Nanobody design against the UPF0235 protein ENN21_09055

The starting design is a 126-residue nanobody (VHH) that sits on the UPF0235 protein ENN21_09055, from unclassified Spirochaetota, mainly through its CDR3 loop, with CDR1 alongside. All structures and binding effects here are computed, not measured.

Target sequence: MLPVYRCRPMNNMIMVDIIVSPKSSRQGVRLDDSGRIKVYLNSPPVDGKANEECLKLLSKTLGVAKTMISIERGASGRKKTLKIFGISREELAERIGKADLKK

Starting design: QVQLQESGGGLVAAGGSLRLSCAASGNIFRIEYMGWYRQAPGKERELVASISLDGRTNYADSVKGRFTISRDNAKNTVYLAMASLKPEDTAVYYCAATQRFYVGADLSPEDQYDYWGQGTQVTVSS

Predicted structure:
């Protein structure tokens, strides 16, 4: 039982860059050589649909509620900066590494 | 919104030592990575060393064994201990930082850093 009743949200946040690739034949999450997260989506490049699919996929991949992921910058572009709550850096790295399509 | 202030530069004889410091201030949420770059006249700015929040370090080959990067996370401050200095180390040294997390990144490309200091001159006389 953890007695946590006052928490500063900023201390639990992780900021990451992603690159979105819409209209992909296979949905998936990968890493590029620079450690940026690439997100392949089925949705067409209509901002609202691709963004919603992106958040759903990352929520599933990272094991956090979709409300814990928000787009800070780049909502209308391929390059996006996200804020992610509710996951440690180690767990985020582990889950993204597992999702990377090495097969 | 984050400001970086370098200090500790100066003139030193070859074989000598210097310690650079860089403190981050402003609207800081969390500094994931800090690093030092340098630029000599007529040359491109190059990575010297970088350090992650959890202490993972990366060094340019030209400074391995002579320079040590460290950080104080409570003070959002990064240090560069430079020993066995050579005239070739003469440059303006820039502090760099980012609040973005990169999985497995080697942070060599300077475009991965969001904030830069004004630079501090290091001059190594022969």
């Amino acid at each position: 039982m953890l007695p946590v009743y006052r928490c500063r949200p900023m201390n639990n946040m992780i900021m990451v860059d992603i690159i979105v690739s819409p209209k992909s034949s296979r949905q998936g999450v990968r890493l590029d050589d620079s450690g940026r997260i690439k997100v392949y989506l089925n949705s067409p490049p209509v901002d609202g649909k691709a963004n919603e699919e992106c958040l759903k996929l990352l929520s599933k991949t990272l094991g956090v509620a979709k409300t814990m992921i928000s787009i800070e910058r780049g909502a209308s572009g391929r390059k996006k900066t996200l804020k992610i709550f509710g996951i440690s850096r180690e767990e985020l790295a582990e889950r993204i590494g597992k999702a990377d399509l090495k097969k | 919104q984050v400001q970086l202030q370098e200090s500790g530069g100066g003139l030193v004889a070859a074989g000598g030592s210097l310690r650079l410091s860089c403190a981050a201030s402003g609207n800081i949420f969390r500094i994931e990575y800090m690093g030092w770059y340098r630029q000599a006249p007529g040359k491109e700015r190059e990575l010297v060393a970088s350090i992650s929040l959890d202490g993972r370090t990366n060094y340019a080959d030209s400074v391995k064994g002579r320079f040590t990067i460290s950080r104080d996370n409570a003070k959002n401050t990064v240090y560069l201990a430079m020993a066995s200095l050579k005239p070739e180390d003469t440059a303006v040294y820039y502090c760099a930082a980012t609040q973005r997390f990169y999985v497995g990144a080697d942070l060599s490309p300077e475009d991965q850093y969001d904030y830069w200091g004004q630079g501090t001159q290091v001059t190594v006389s022969s």

Numbering is sequential along each chain, with no antibody scheme. In CDR3, F101 and V103 form backbone hydrogen bonds with target M15 and G35 and set their side chains among hydrophobic residues of the target's strands and a helix. R100 and Y102 meet target D17. In CDR1, F29 lies against target M10, N11 and M13, and E32 pairs with target R89.

All mutations are in the nanobody. Each variant is built on and compared with the current lead, initially the starting design, and its mutations carry forward only if it becomes the lead.

The first variant, Y102D, replaces a tyrosine that hydrogen-bonds to target D17. Modeling suggests that it greatly loosens binding, and no reliable pose emerges. Aspartate probably cannot stand in as the hydrogen-bond donor, and it brings a negative charge near D17.

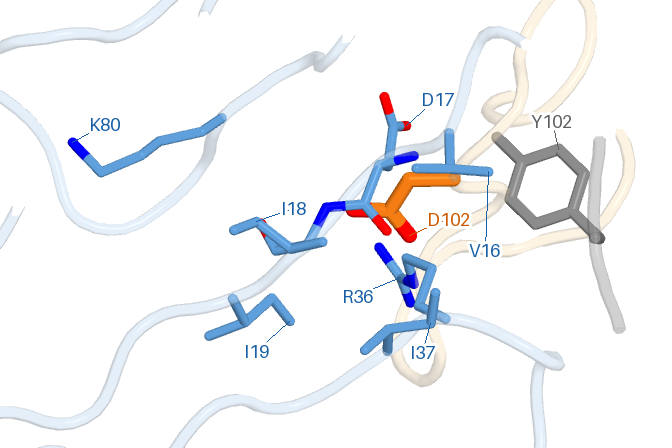
Y102D laid onto the earlier pose near target D17, R36 and I37, with the old side chain gray, the new one orange and target residues blue. Dashes in these pictures mark polar contacts in a single prediction; the text counts only contacts that most of the models share.

R100P and F101W come next. R100 forms a salt bridge with target D17, and F101 nestles among target I14, V16, R89 and L92. The pair is predicted to be strongly affinity-reducing, with no dependable placement. Proline removes the charge and constrains the backbone, while tryptophan may be too bulky; either could be responsible.

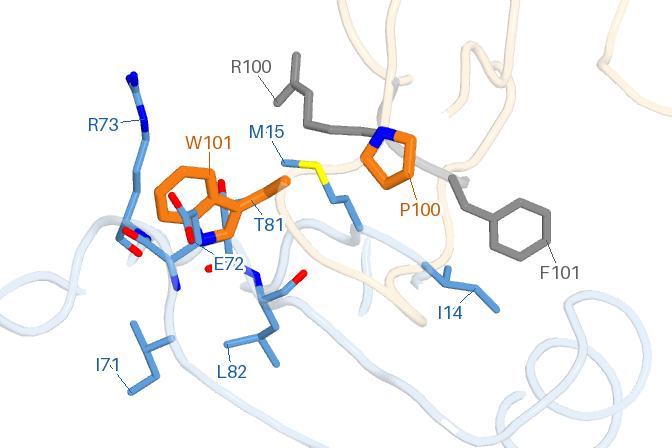
R100P and F101W laid onto the earlier pose near target I14, M15, R73 and T81.

F101Y changes the same phenylalanine, together with V103I at a valine touching target L31 and A93. Introduced into the current lead, they produce a predicted gain in binding, and this variant becomes the lead. Y101 keeps the phenylalanine's contacts, I103 additionally reaches target I37 and I96, and binder R30 gains a hydrogen bond to the backbone of target M13. Fuller hydrophobic packing at 103 is a plausible reason, though neither mutation is tested alone.

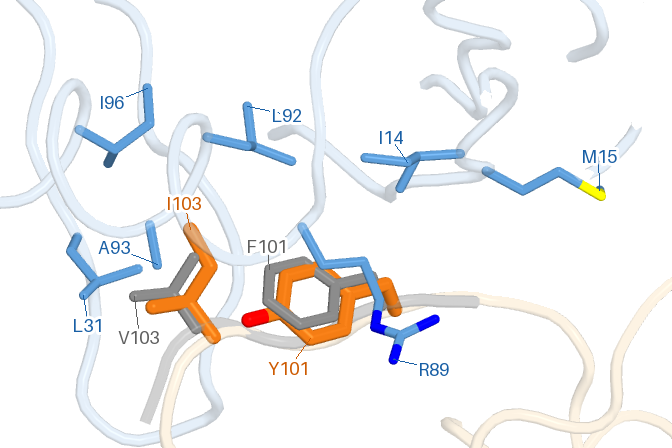
F101Y and V103I with target I14, M15, L31, R89, L92 and I96.

R100T and Y101N alter the arginine paired with target D17 and the ring lying against target I14 and L92. They are predicted to weaken binding sharply, and the model cannot settle on a complex. Losing the charge pair, the ring's packing or both could explain it.

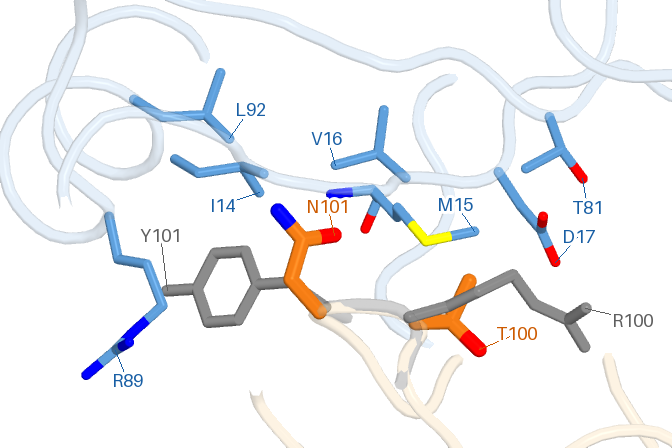
R100T and Y101N laid onto the earlier pose near target I14, D17, T81 and L92.

Y101S replaces that ring again, alongside D111Y at an aspartate that forms a salt bridge with target R36. The model suggests that binding loosens greatly, leaving the pose uncertain. Serine would leave the ring's space mostly empty, and tyrosine cannot supply the aspartate's charge.

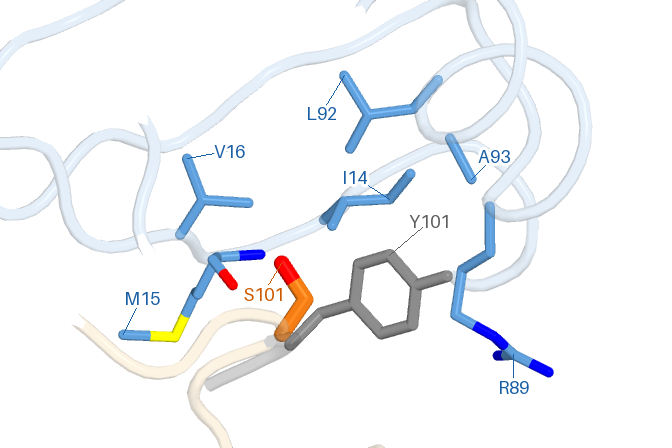
Y101S laid onto the earlier pose near target I14, V16, R89 and L92.

I103M changes the isoleucine that contacts target L31, I37, A93 and I96. Its predicted classification is affinity-reducing. Methionine keeps those contacts and adds target L92, but the backbone hydrogen bond to target G35 disappears. Valine and isoleucine both hold that bond, so a side chain branched next to the backbone may help keep the loop extended and aligned.

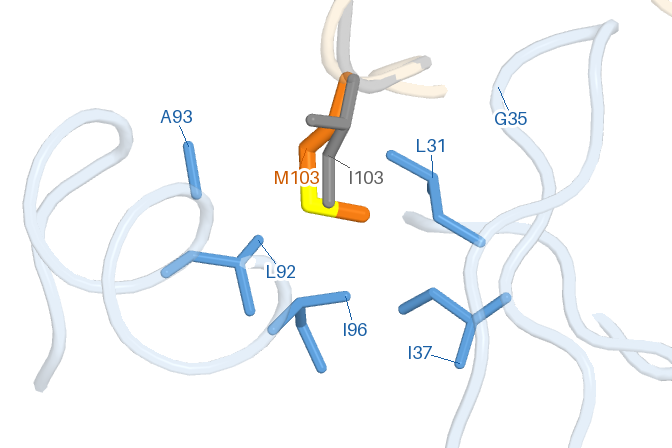
I103M with target L31, G35, I37, L92, A93 and I96.

Y101H and P109G change the ring beside target I14 and L92 and a proline that only grazes target S34. In the current lead they produce a large predicted loss, with no trustworthy pose. Histidine is smaller and more polar than tyrosine, and glycine may make the loop too flexible, but their effects cannot be separated.

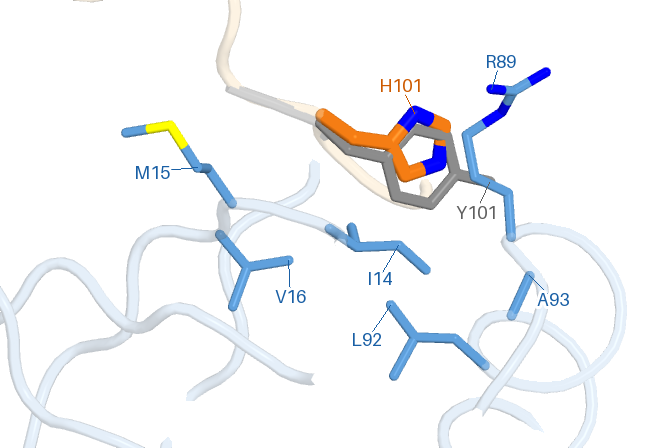
Y101H laid onto the earlier pose near target I14, V16, R89 and L92.

Q99E and P109E replace residues in slight contact with target M15 and S34, respectively. They improve predicted binding, and the variant becomes the lead. E109 forms a salt bridge with target R36, while E99 still just brushes M15. Binder I103 now also meets target L92, and binder A105 meets S34. The new charge pair is a likely contributor, although Q99E may share the credit.

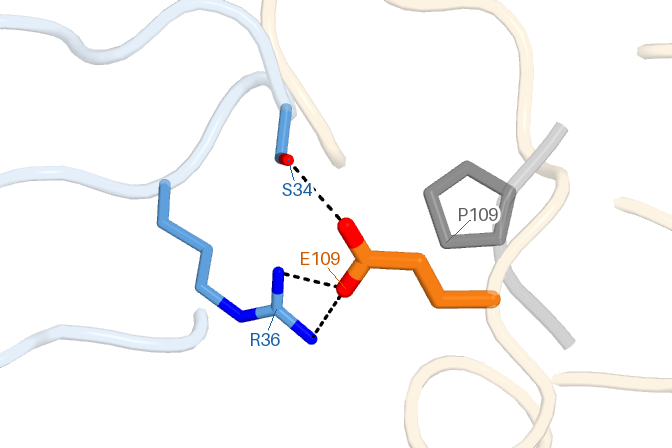
P109E with target S34 and R36.

In CDR1, F29P and E32D change the ring resting on target M10, N11 and M13 and the glutamate paired with target R89. The modeled complex suggests much looser binding. The pose shifts, P29 makes no lasting contact, and binder R30 loses its hydrogen bond to target M13. D32 keeps the salt bridge, which points toward the change at 29 without proving it.

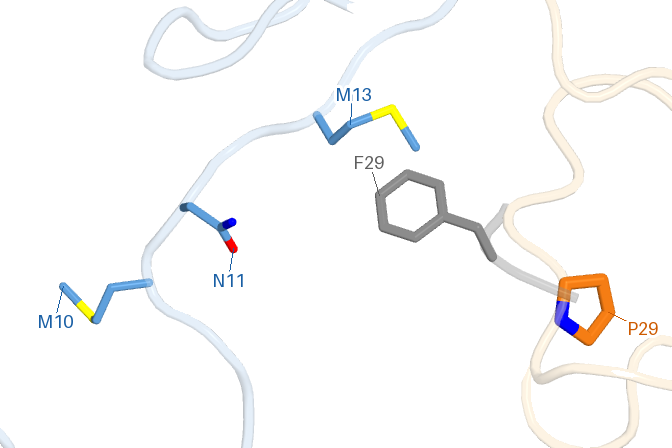
F29P with target M10, N11 and M13.

L53Q changes a CDR2 leucine that skims target R89, and I103Q the isoleucine in the hydrophobic patch around target L31 and I96. Together they are classed as strongly affinity-reducing in the prediction, and no credible complex results. A polar amide in that patch is the likelier problem, given how little L53 touches.

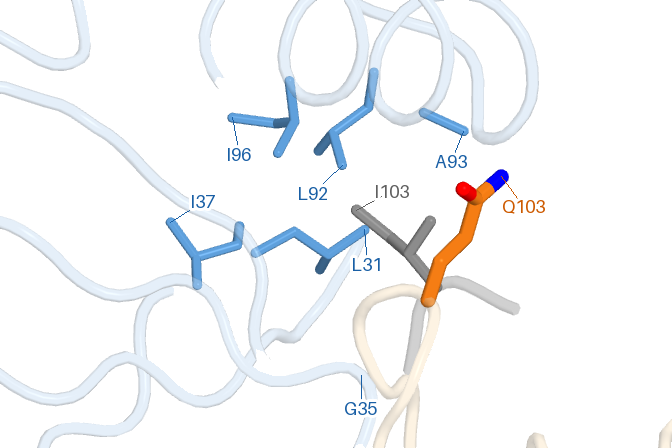
I103Q laid onto the earlier pose near target L31, I37, L92 and I96.

R30L replaces an arginine that hydrogen-bonds to the backbone of target N11 and M13 and sits near the like charge of target R89, while I103V restores the original residue in the hydrophobic patch. Introduced into the current lead, they produce a predicted loss in binding. L30 only brushes R89, and V103 keeps its bond to target G35 but gives up target I37, L92 and I96. Any relief from charge repulsion seems outweighed by the lost hydrogen bonding and packing.

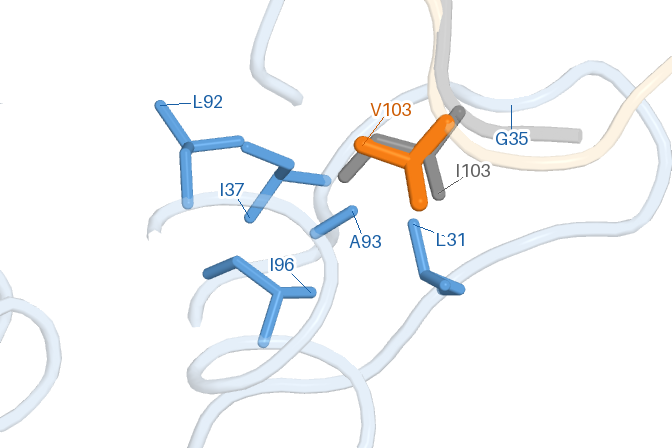
I103V with target L31, G35, I37, L92, A93 and I96.

R100Y and D111L follow. In this lead, R100 pairs with target D17 and lies against target T81, near target R73, while D111 pairs with target R36 and K79. The mutations greatly weaken predicted binding, and the nanobody's position becomes uncertain. Each removes a complementary charge, so either may account for the result.

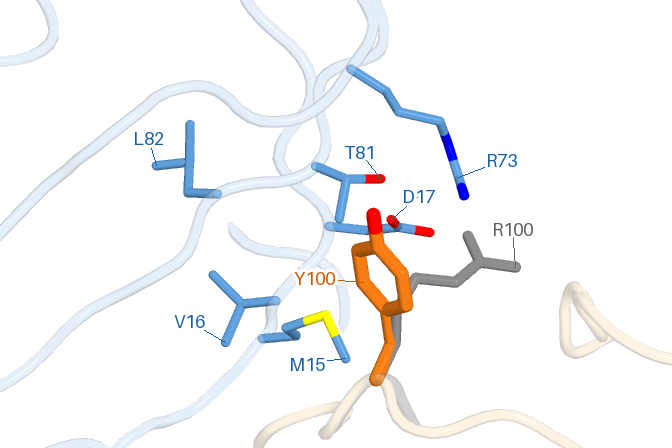
R100Y laid onto the earlier pose near target D17, R73 and T81.

D54G changes a CDR2 aspartate with no persistent target contact. The model suggests that binding is essentially unchanged, and the mutation is not carried forward. Glycine also stays clear of the target, consistent with a position outside the interface.

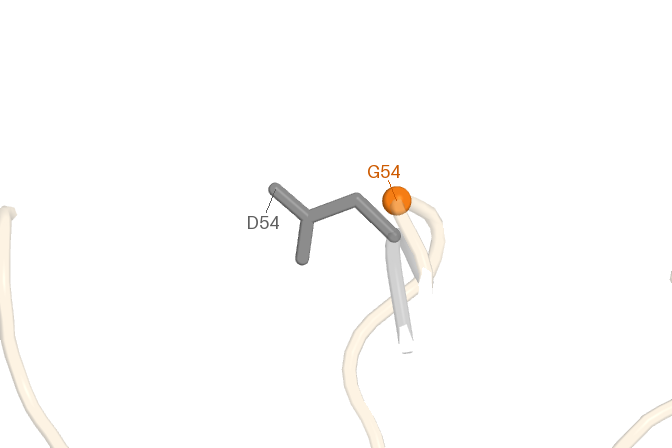
D54G, with no target residue close enough to be drawn.

F29W and D111Q alter the ring on target M10, N11 and M13 and the aspartate paired with target R36 and K79. The predicted effect is strongly affinity-reducing, without a well-defined pose. Tryptophan may not fit where phenylalanine does, and neutral glutamine cannot form a salt bridge.

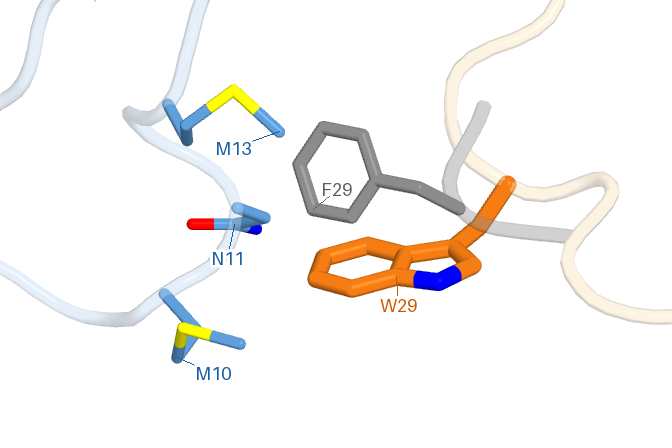
F29W laid onto the earlier pose near target M10, N11 and M13.

F29G and R100W change that same CDR1 ring and the arginine paired with target D17. In the current lead they produce a large predicted loss, and no convincing arrangement is found. Glycine has no side chain to pack and tryptophan has no charge to offer D17, so both loops may lose their hold.

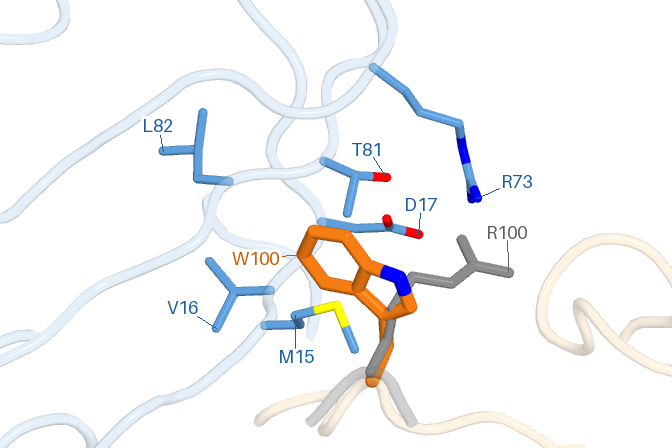
R100W laid onto the earlier pose near target M15, D17, R73 and T81.

L107V changes a CDR3 leucine that has no consistent contact with the target. It improves predicted binding and becomes part of the lead. Valine makes no lasting contact either, so the contacts do not explain the gain; an effect on loop shape is possible.

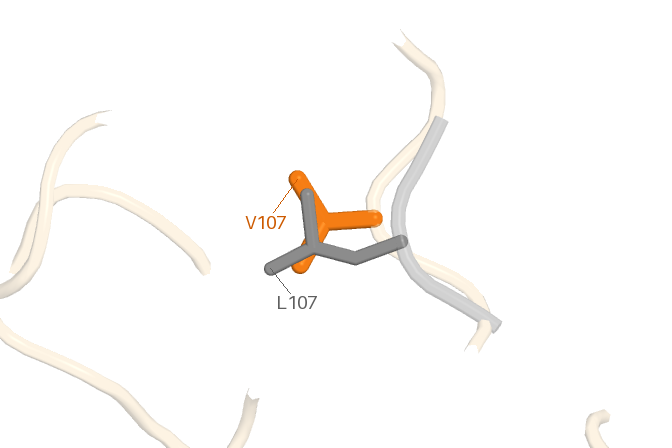
L107V, with no target residue close enough to be drawn.

D114F replaces an aspartate that forms a salt bridge with target R73. Modeling suggests that it greatly loosens binding, and the pose is no longer reliable. As a lone mutation, it implies that the aspartate matters, probably by countering R73 and perhaps by supporting the base of CDR3.

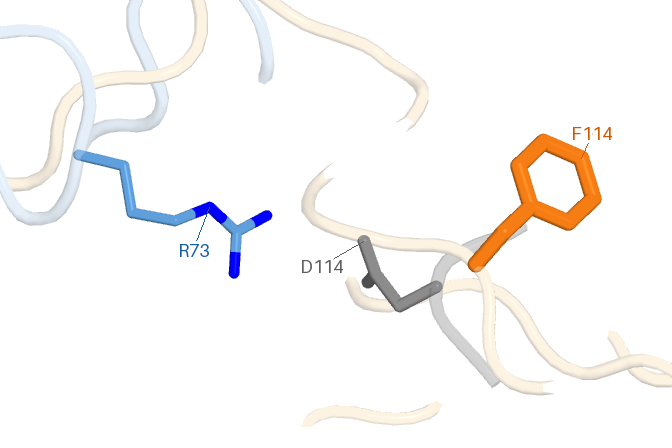
D114F laid onto the earlier pose near target R73.

The best design overall carries Q99E, F101Y, V103I, L107V and P109E. It is predicted to bind much more strongly than the starting design, with a confidently modeled interface.

Final design: QVQLQESGGGLVAAGGSLRLSCAASGNIFRIEYMGWYRQAPGKERELVASISLDGRTNYADSVKGRFTISRDNAKNTVYLAMASLKPEDTAVYYCAATERYYIGADVSEEDQYDYWGQGTQVTVSS

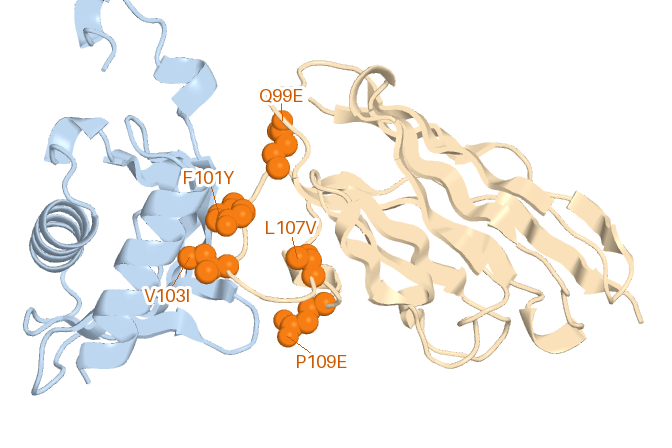
The whole final complex, with the target pale blue, the binder pale orange and side chains that differ from the start shown as orange spheres.

For this target, the predictions favor a CDR3 whose backbone pairs with target M15 and G35 through positions 101 and 103. They favor tyrosine or phenylalanine at 101, against target I14, R89 and L92, and isoleucine at 103, filling the patch of target L31, I37, L92, A93 and I96. Around this core they favor R100 and Y102 facing target D17, acidic residues at 109 and 111 facing target R36, and D114 facing target R73. In CDR1, the favored arrangement keeps F29 on target M10 and M13, R30 bonded to the target backbone and an acid at 32 beside target R89. Valine is preferred to leucine at 107 for reasons that remain unclear.

The clearest things to avoid, each predicted from a single mutation, are aspartate at 102, methionine at 103 and phenylalanine at 114. The predictions also disfavor small or polar replacements at 101, glutamine at 103, replacing F29, and removing the charge at 100 or 111, though that evidence comes only from paired mutations.